# Tuning an antibody against a Lactobacillaceae reductase

The target is a reductase from Lactobacillaceae, possibly a single domain of it. Its binding site consists mostly of helices and adjoining loops, with hydrophobic and charged side chains close together.

Target sequence: MLVRYRKDYQKIALGLLSLVKDLRKDNRFMEEMDWALANDWPIFLWKDMDDSHFIGIVILEIGDCYVLIRRLSFTPSERTGHNIFSLLDGVHDQYPHKRLMGTLATQPIISMWERNNE

The binder is an antibody Fv, numbered sequentially along each chain.

Starting design: VH: EVQLVESGGGLVKPGGSLRLSCAASGFTFDDYWMHWVRQTPEKRLEWVATIDSRGNRKYFPDSVKGRFTISRDNAKNSLYLQMNSLRAEDTAVYYCARALGPSGGSGEFIMGVWGQGTTVTVSS VL: DIVMTQTPLSLSVTPGQPASISCKSSQRLPGRKNVADINWYLQKPGQSPQLLITYNSYRASGVPDRFSGSGSGTDFTLKISRVEAEDVGVYYCMQSLKLPLTFGGGTKVEIK

Folding the sequences together gives this model.
């Protein structure tokens, strides 16, 4: 389930972002969070409904016709197709008239998700 | 072309130790999670170990936990499996495998590319 | 642990005929239509395993479209629409939902 970011989730959110390789170097995950907040880019956490833990994070950039999934991160044992597809469904439900787009690393699974919805 | 070449297999007595190596080429090694998977003489496949792209997080099944250690040297594009307290049931062909996708994308726990394998025989 | 059970243990197939391999999981693999955390591998004689299908229904790069995966819940199927000589080998399913990662016991496919 998507949960909109709040300041009291900051520690958990930074922890999830630190799992992204290019963000870990020189603590770039802190700069990425600050940049997202400064630009009012939506930040959502993914909550596991079975045990109520936050297991994922997504940072979005909203365009006129698209939603760019700028960052997508799950805890290592939760990086499953089930969780990723469910998160993408949740993002699509938030922005039903926009096309989802990904980074070089995430575009392949977003393309798979898009084909499954056709 | 992505290539993974295992080495270090051999014959070892029960209770002995052995260190396997995997040399990687054709991709950015430190972008990918890496795995060891073994194939028993009965042709069953068993997951043995996983290590994240930085070498920080390591995962093992209960059957080898505490006896096996996984490590990597990203400067040398090399993956290692240290096997201690070996048992007859550890006899297998050991494959190194690269994750399907890079760290932070998807498919980190899916073996995408497999090496050639190296044979470990644990026998008296 | 999630136990993956494959049937049949072996198939002998006339070239050009279809083949179907079943994989059943001991726990439900949640997901949407034809998307689940199950993957398929082929090990050709004398070779290491190679990935055929990921996320239940998505062919890996270079895999011919005669291979397809489907199913949901606990019941999953790999189909080969027209078996060719190069498809000989042992097929394995693997679940990637939960640790430990677990494989099916394998299905050997041979040409008659």
């Amino acid at each position: 389930m998507l949960v909109r970011y709040r300041k009291d989730y900051q520690k958990i959110a930074l922890g999830l972002l630190s799992l992204v390789k290019d963000l870990r170097k020189d603590n770039r995950f802190m700069e990425e969070m600050d940049w997202a907040l400064a630009n009012d880019w939506p930040i959502f956490l993914w909550k596991d409904m079975d045990d109520s833990h936050f297991i994922g994070i997504v940072i979005l950039e909203i365009g006129d016709c698209y939603v760019l999934i700028r960052r997508l991160s799950f805890t290592p044992s939760e990086r499953t197709g089930h969780n990723i597809f469910s998160l993408l469904d949740g993002v699509h439900d938030q922005y039903p008239h926009k096309r989802l787009m990904g980074t070089l690393a995430t575009q392949p699974i977003i393309s798979m998700w898009e084909r499954n919805n056709e | 072309e992505v290539q993974l070449v295992e080495s270090g297999g051999g014959l070892v007595k029960p209770g002995g130790s052995l260190r396997l190596s995997c040399a990687a080429s054709g991709f950015t090694f430190d972008d990918y999670w890496m795995h060891w998977v073994r194939q028993t003489p009965e042709k069953r496949l068993e997951w043995v170990a996983t290590i994240d792209s930085r070498g920080n997080r390591k995962y093992f099944p209960d059957s080898v936990k505490g006896r096996f250690t996984i490590s990597r040297d990203n400067a040398k594009n090399s993956l290692y499996l240290q096997m201690n307290s070996l048992r007859a049931e550890d006899t297998a062909v050991y494959y190194c495998a690269r994750a399907l996708g890079p760290s932070g994308g998807s498919g980190e726990f899916i073996m995408g590319v497999w090496g050639q394998g190296t044979t470990v025989t644990v026998s008296s | 642990d999630i136990v993956m059970t494959q049937t049949p243990l072996s198939l002998s197939v006339t070239p050009g005929q279809p083949a179907s391999i079943s994989c059943k999981s001991s726990q439900r693999l949640p997901g949407r239509k034809n998307v689940a955390d199950i993957n398929w591998y082929l090990q050709k004689p004398g070779q290491s395993p190679q990935l055929l299908i990921t996320y239940n229904s998505y062919r890996a790069s270079g895999v011919p479209d005669r291979f397809s995966g489907s199913g949901s819940g606990t019941d999953f199927t790999l189909k080969i629409s027209r078996v060719e000589a190069e498809d000989v080998g042992v097929y394995y399913c693997m679940q990637s939902l939960k640790l430990p990662l677990t494989f099916g016991g394998g299905t050997k496919v041979e040409i008659k």

All structures and binding effects described here are computed predictions, not experimental measurements. Each variant is built on and compared with the baseline, the best design so far.

## Heavy-chain W33D

Is the binder predicted to become less sticky with W33D?

Result: No, it is predicted to be about equally sticky, so the baseline stays. In CDR-H1, W33 rests against target P76, whereas aspartate makes no lasting contact. This suggests that the ring contributes little in this setting.

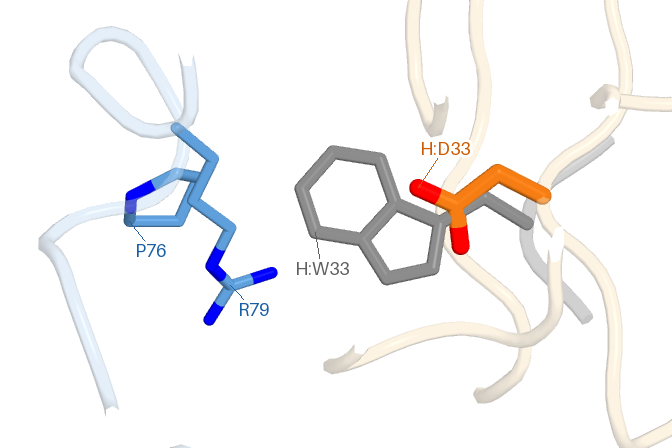
Heavy-chain W33D near target P76 and R79, with the old side chain gray, the new one orange and target residues blue. In every panel, a dashed line is a polar contact in that particular model; the description keeps to bonds found in a majority of the models.

## Heavy-chain D31W

Is D31W expected to bind less well than the baseline?

Result: Yes, weaker binding is expected, and the mutation is dropped. D31 in CDR-H1 forms a salt bridge with target K21. Tryptophan removes the charge and adds bulk, either of which may hurt, but the variant cannot be placed reliably on the target.

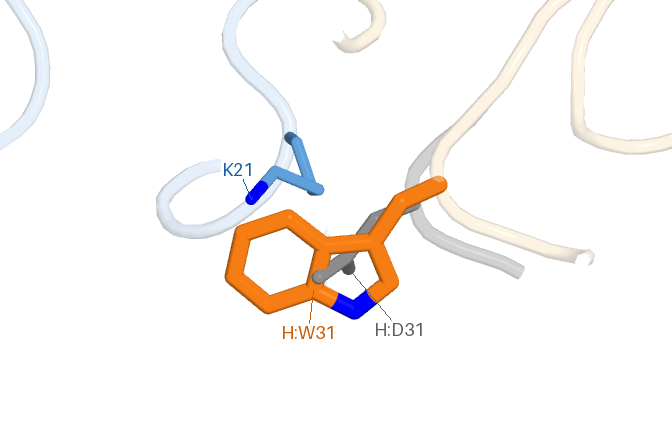
Heavy-chain D31W beside target K21.

## Heavy-chain S106Y

How is S106Y predicted to fare against the baseline?

Result: It fares far better and becomes the baseline. The serine in CDR-H3 contacts target I109, while tyrosine covers both P108 and I109. A broad ring probably buries this hydrophobic helix surface better than a small polar side chain can. Elsewhere, heavy-chain P102 gains contact with target A105, and light-chain L97 loses contact with target T80.

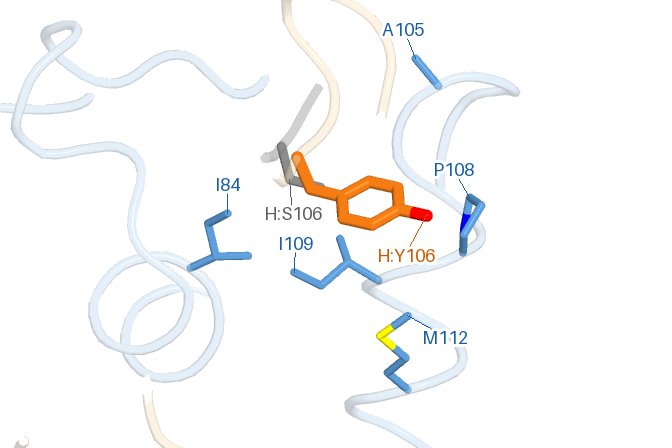
Heavy-chain S106Y among target I84, A105, P108, I109 and M112.

## Heavy-chain D30L/Y106P with light-chain G31A

Do these three mutations make the modelled binder less sticky?

Result: Yes, it is predicted to be far less sticky, and none is kept. In the baseline, heavy-chain D30 has a backbone hydrogen bond with target K21, heavy-chain Y106 covers target P108 and I109, and light-chain G31 grazes target H82. The variant has no dependable binding arrangement. Losing the tyrosine is a plausible cause, and proline may also distort CDR-H3, but the three effects cannot be separated.

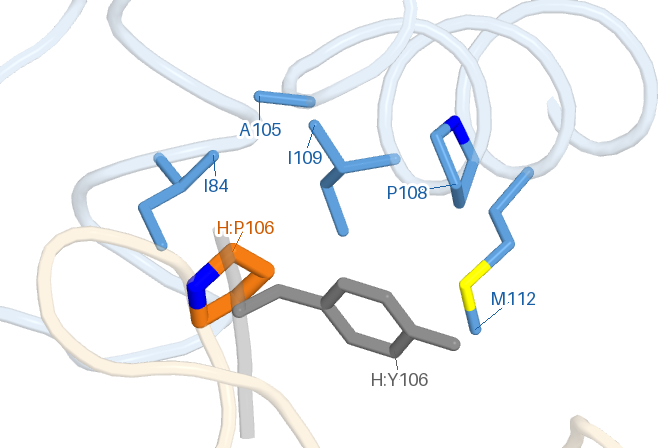
Heavy-chain Y106P with target I84, A105, P108, I109 and M112.

## Heavy-chain G105H

Is G105H expected to bind the target less well than the baseline?

Result: Yes, weaker binding is predicted, so glycine stays. This CDR-H3 glycine lightly touches target I84, A105 and T106, while histidine settles against A105. Other contacts form with target R79 and T80, but heavy-chain D30 loses its hydrogen bond to target K21 and heavy-chain P102 leaves target A105. The added side chain may force the loop into a poorer fit.

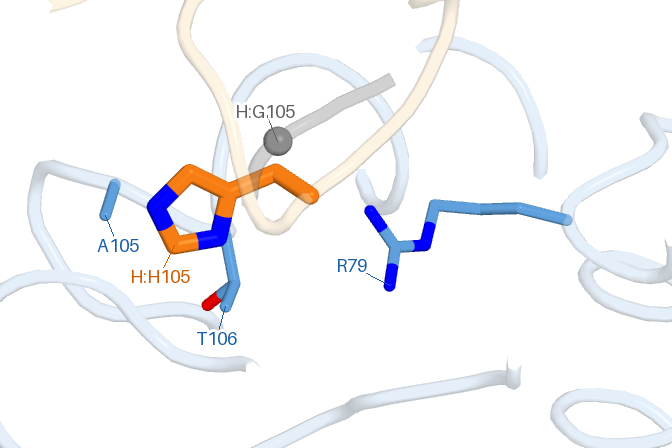
Heavy-chain G105H near target R79, A105 and T106.

## Heavy-chain R54D

How does R54D compare with the baseline in the predictions?

Result: It fares better and is carried forward. R54 in CDR-H2 lies against target R24, bringing two positive charges together. Aspartate only brushes R24, so the gain probably comes from relieving repulsion and placing a negative charge near a basic patch.

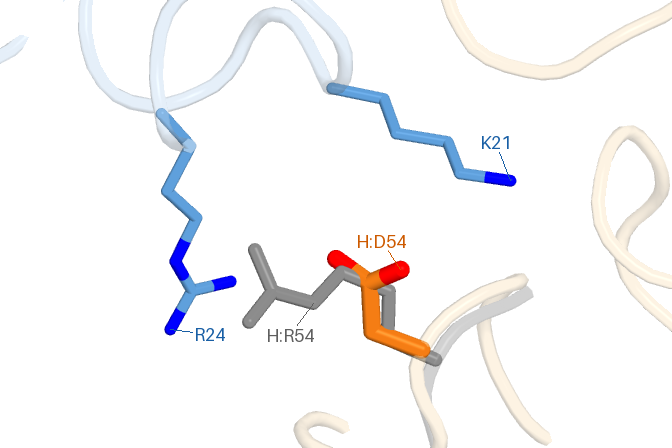
Heavy-chain R54D beside target K21 and R24.

## Light-chain Y58M

Is Y58M predicted to loosen the binder's grip?

Result: No, the predicted grip is about the same, and the baseline stands. Y58 in CDR-L2 contacts target F85, M112 and R115 and hydrogen-bonds to the M112 backbone. Methionine contacts target M112 and N116 instead. Light-chain Y55 picks up target F85 and light-chain K33 hydrogen-bonds to target N117, while heavy-chain P102 loses target A105. These gains and losses may cancel.

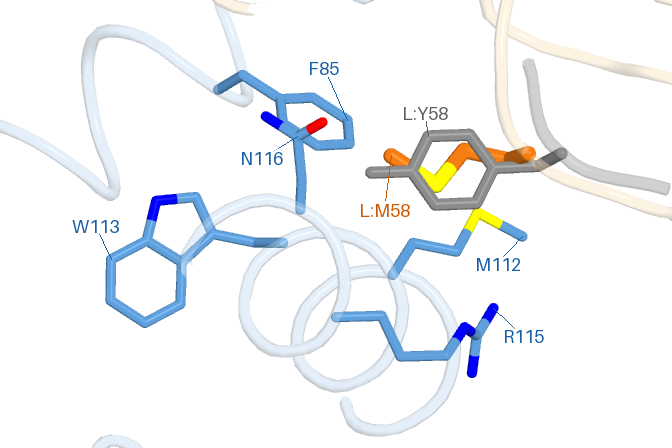
Light-chain Y58M among target F85, M112, W113, R115 and N116.

## Light-chain G31T

Is G31T expected to bind less well than the baseline?

Result: No, comparable binding is expected, and the mutation is not adopted. G31 in CDR-L1 only skims target H82, and threonine finds no steady partner. A hydrogen bond appears between light-chain K33 and target N117 without evident benefit.

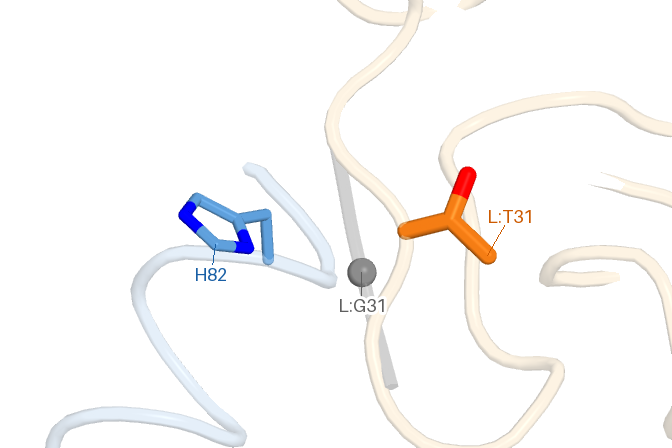
Light-chain G31T near target H82.

## Heavy-chain R57P/Y106L/E108L

How does R57P/Y106L/E108L fare when modelled against the target?

Result: It fares worse, so the baseline is unchanged. Proline preserves the contact that R57 makes with target P76. Leucine at 106 keeps target I109 but trades P108 for I84 and F85. Leucine at 108 touches target R79 but cannot reproduce glutamate's salt bridge with it. Heavy-chain P102 and light-chain Y55 also lose contact with target A105 and I109, respectively. The missing salt bridge and aromatic ring are both plausible costs, though neither is tested alone here.

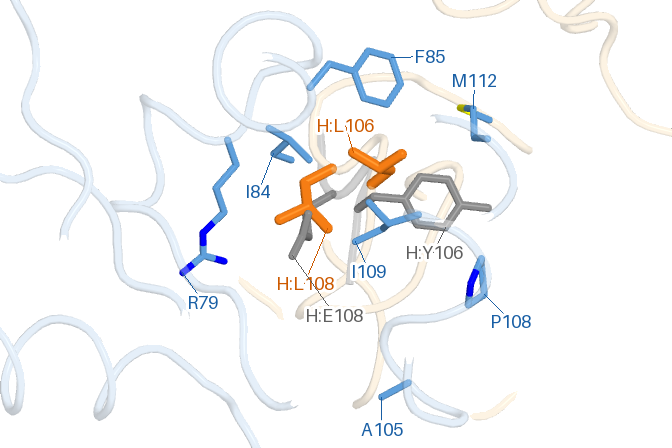
Heavy-chain Y106L/E108L with target R79, I84, F85, P108 and I109.

## Heavy-chain S53D with light-chain V35F/Y58F

Does this combination make the binder less sticky in the predictions?

Result: No, it is predicted to become stickier, and all three mutations enter the baseline. Heavy-chain S53 in CDR-H2 hardly reaches target K21, whereas aspartate forms a salt bridge with it. Heavy-chain R57 also no longer sits close to the like-charged target R24.

Light-chain V35F in CDR-L1 keeps target F85 and exchanges N116 for G81. Light-chain Y58F retains target M112 and R115 but gives up F85 and the backbone hydrogen bond. Better charge pairing and a new ring beside target F85 could both help, but the credit belongs to the set.

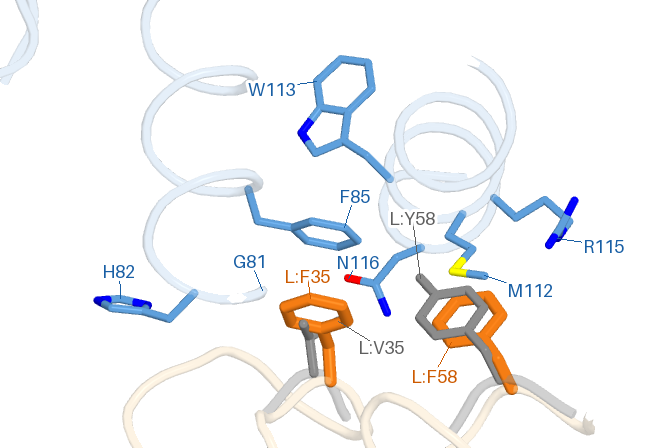
Light-chain V35F/Y58F with target G81, F85, M112, R115 and N116.

## Light-chain S96G

Would S96G be expected to bind less well than the baseline?

Result: Yes, weaker binding is predicted, and serine is retained. Either residue at this CDR-L3 position only grazes target T80, but with glycine the neighbouring light-chain L97 loses its T80 contact. Extra loop flexibility may be responsible, although the contacts alone do not explain the decline.

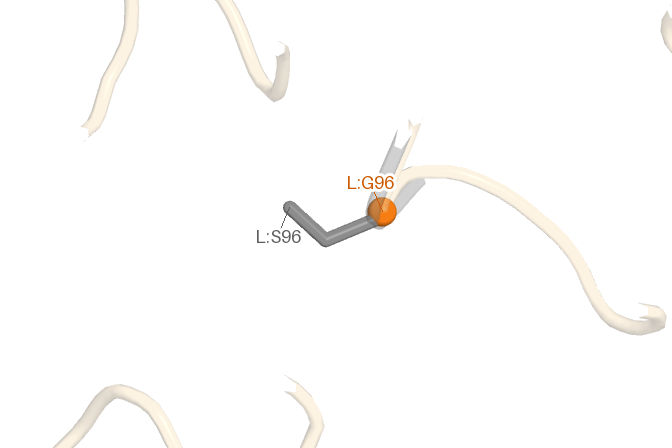
Light-chain S96G, with no target residue close enough to be drawn.

## Heavy-chain R57Y

How is R57Y predicted to fare?

Result: It fares better and becomes the baseline. Both side chains rest on target P76 from CDR-H2, but an aromatic face may suit the proline ring better. Nearby heavy-chain contacts also shift: D54 gains a salt bridge with target K21, W33 reaches target R79, and F109 meets target S77. These gains appear to outweigh losing a backbone hydrogen bond between heavy-chain G104 and target R79, and the contact between light-chain L97 and target T80.

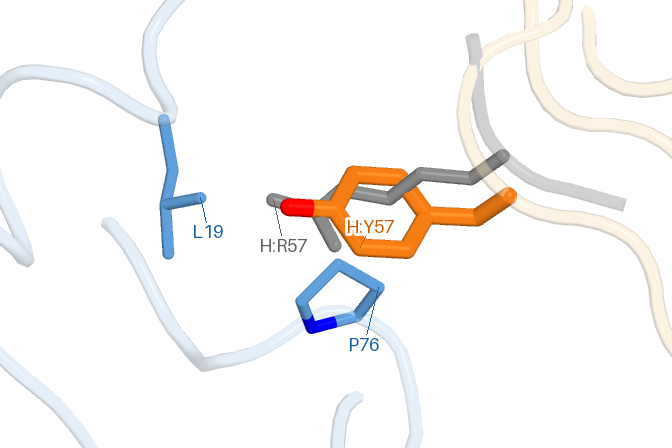
Heavy-chain R57Y beside target L19 and P76.

## Light-chain K33S

With K33S, does the modelled binder become less sticky?

Result: No, it is predicted to be about equally sticky, and the baseline stays. Neither lysine nor serine at this CDR-L1 position holds a steady target contact here, which probably explains the tolerance.

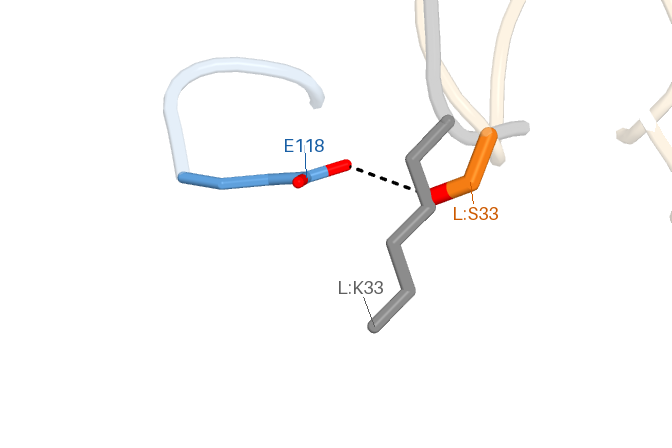
Light-chain K33S near target E118.

## Heavy-chain G104I

Is G104I expected to bind less well than the baseline?

Result: Yes, weaker binding is expected, so it is set aside. G104 in CDR-H3 brushes target R79 and T106. Isoleucine presses against target A105, and heavy-chain Y106 gains a hydrogen bond to that residue's backbone. However, heavy-chain E108 and F109 lose their packing against target R79 and S77, respectively. The branched side chain may gain local contact at the expense of the rest of the loop.

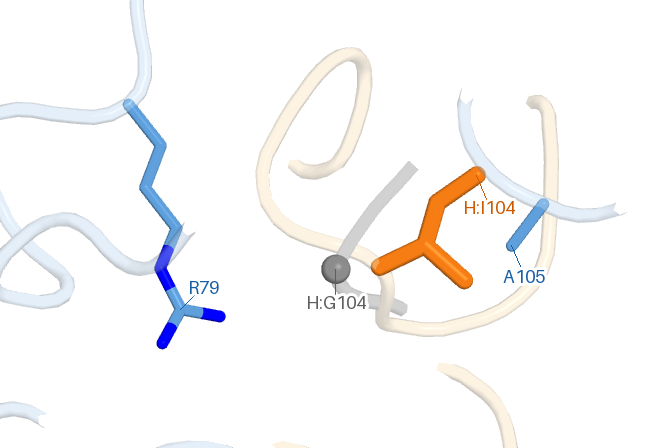
Heavy-chain G104I with target R79 and A105.

## Heavy-chain Y57F

How does Y57F fare in the computed comparison?

Result: It fares about equally, and tyrosine stays. Phenylalanine keeps the contact with target P76 and adds L19. This suggests that the ring matters more than the hydroxyl at this position.

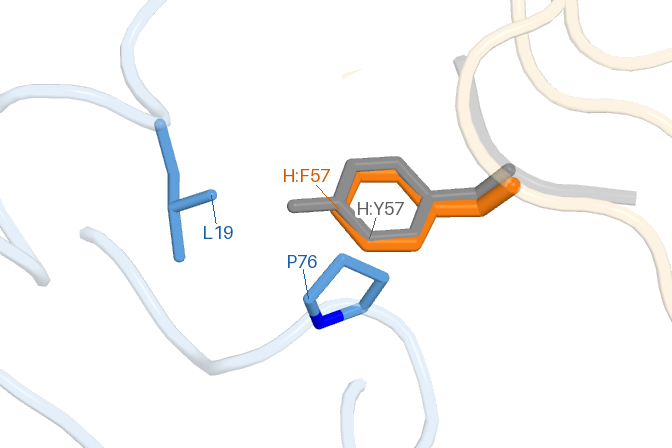
Heavy-chain Y57F beside target L19 and P76.

## Heavy-chain D30N

Is the binder predicted to lose stickiness with D30N?

Result: No, the modelled binder is about as sticky, and the baseline is kept. Aspartate and asparagine make the same backbone hydrogen bond with target K21, so the charge at this CDR-H1 position seems dispensable here.

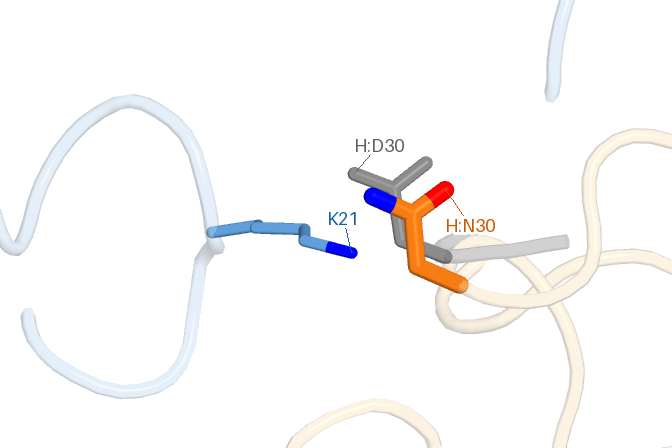
Heavy-chain D30N beside target K21.

## The overall best design

The best design carries heavy-chain S53D/R54D/R57Y/S106Y and light-chain V35F/Y58F. It is predicted to bind far better than the start, with a confidently modelled interface.

Final design: VH: EVQLVESGGGLVKPGGSLRLSCAASGFTFDDYWMHWVRQTPEKRLEWVATIDDDGNYKYFPDSVKGRFTISRDNAKNSLYLQMNSLRAEDTAVYYCARALGPSGGYGEFIMGVWGQGTTVTVSS VL: DIVMTQTPLSLSVTPGQPASISCKSSQRLPGRKNFADINWYLQKPGQSPQLLITYNSFRASGVPDRFSGSGSGTDFTLKISRVEAEDVGVYYCMQSLKLPLTFGGGTKVEIK

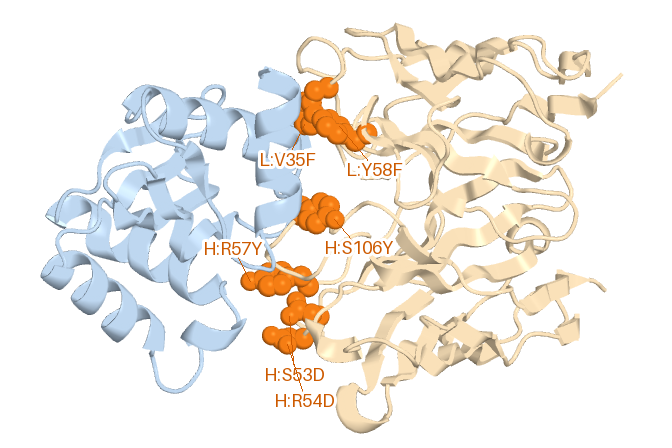
The whole final complex, with the target pale blue, the binder pale orange and side chains that differ from the start as orange spheres.

## What this target wants from a binder

The predictions favor aromatic rings on the target's hydrophobic surfaces. The clearest case is tyrosine at heavy-chain 106 over target P108 and I109, followed by tyrosine or phenylalanine at heavy-chain 57 against target P76. Light-chain F35 and F58 cover target F85 and M112, though their benefit is seen only within a combination.

They also favor acidic residues facing the target's basic ones: heavy-chain D53 and D54 at target K21, and heavy-chain E108 at target R79. Of these, only D54 is tested alone. Light-chain R32 pairs with target D89, light-chain D37 hydrogen-bonds to the backbone of target G81 and H82, and light-chain Y55 covers target I109 and M112, but no variant probes these positions.

The predictions argue against a positive charge at heavy-chain 54, tryptophan at heavy-chain 31, bulky replacements for heavy-chain G104 and G105, and glycine at light-chain 96.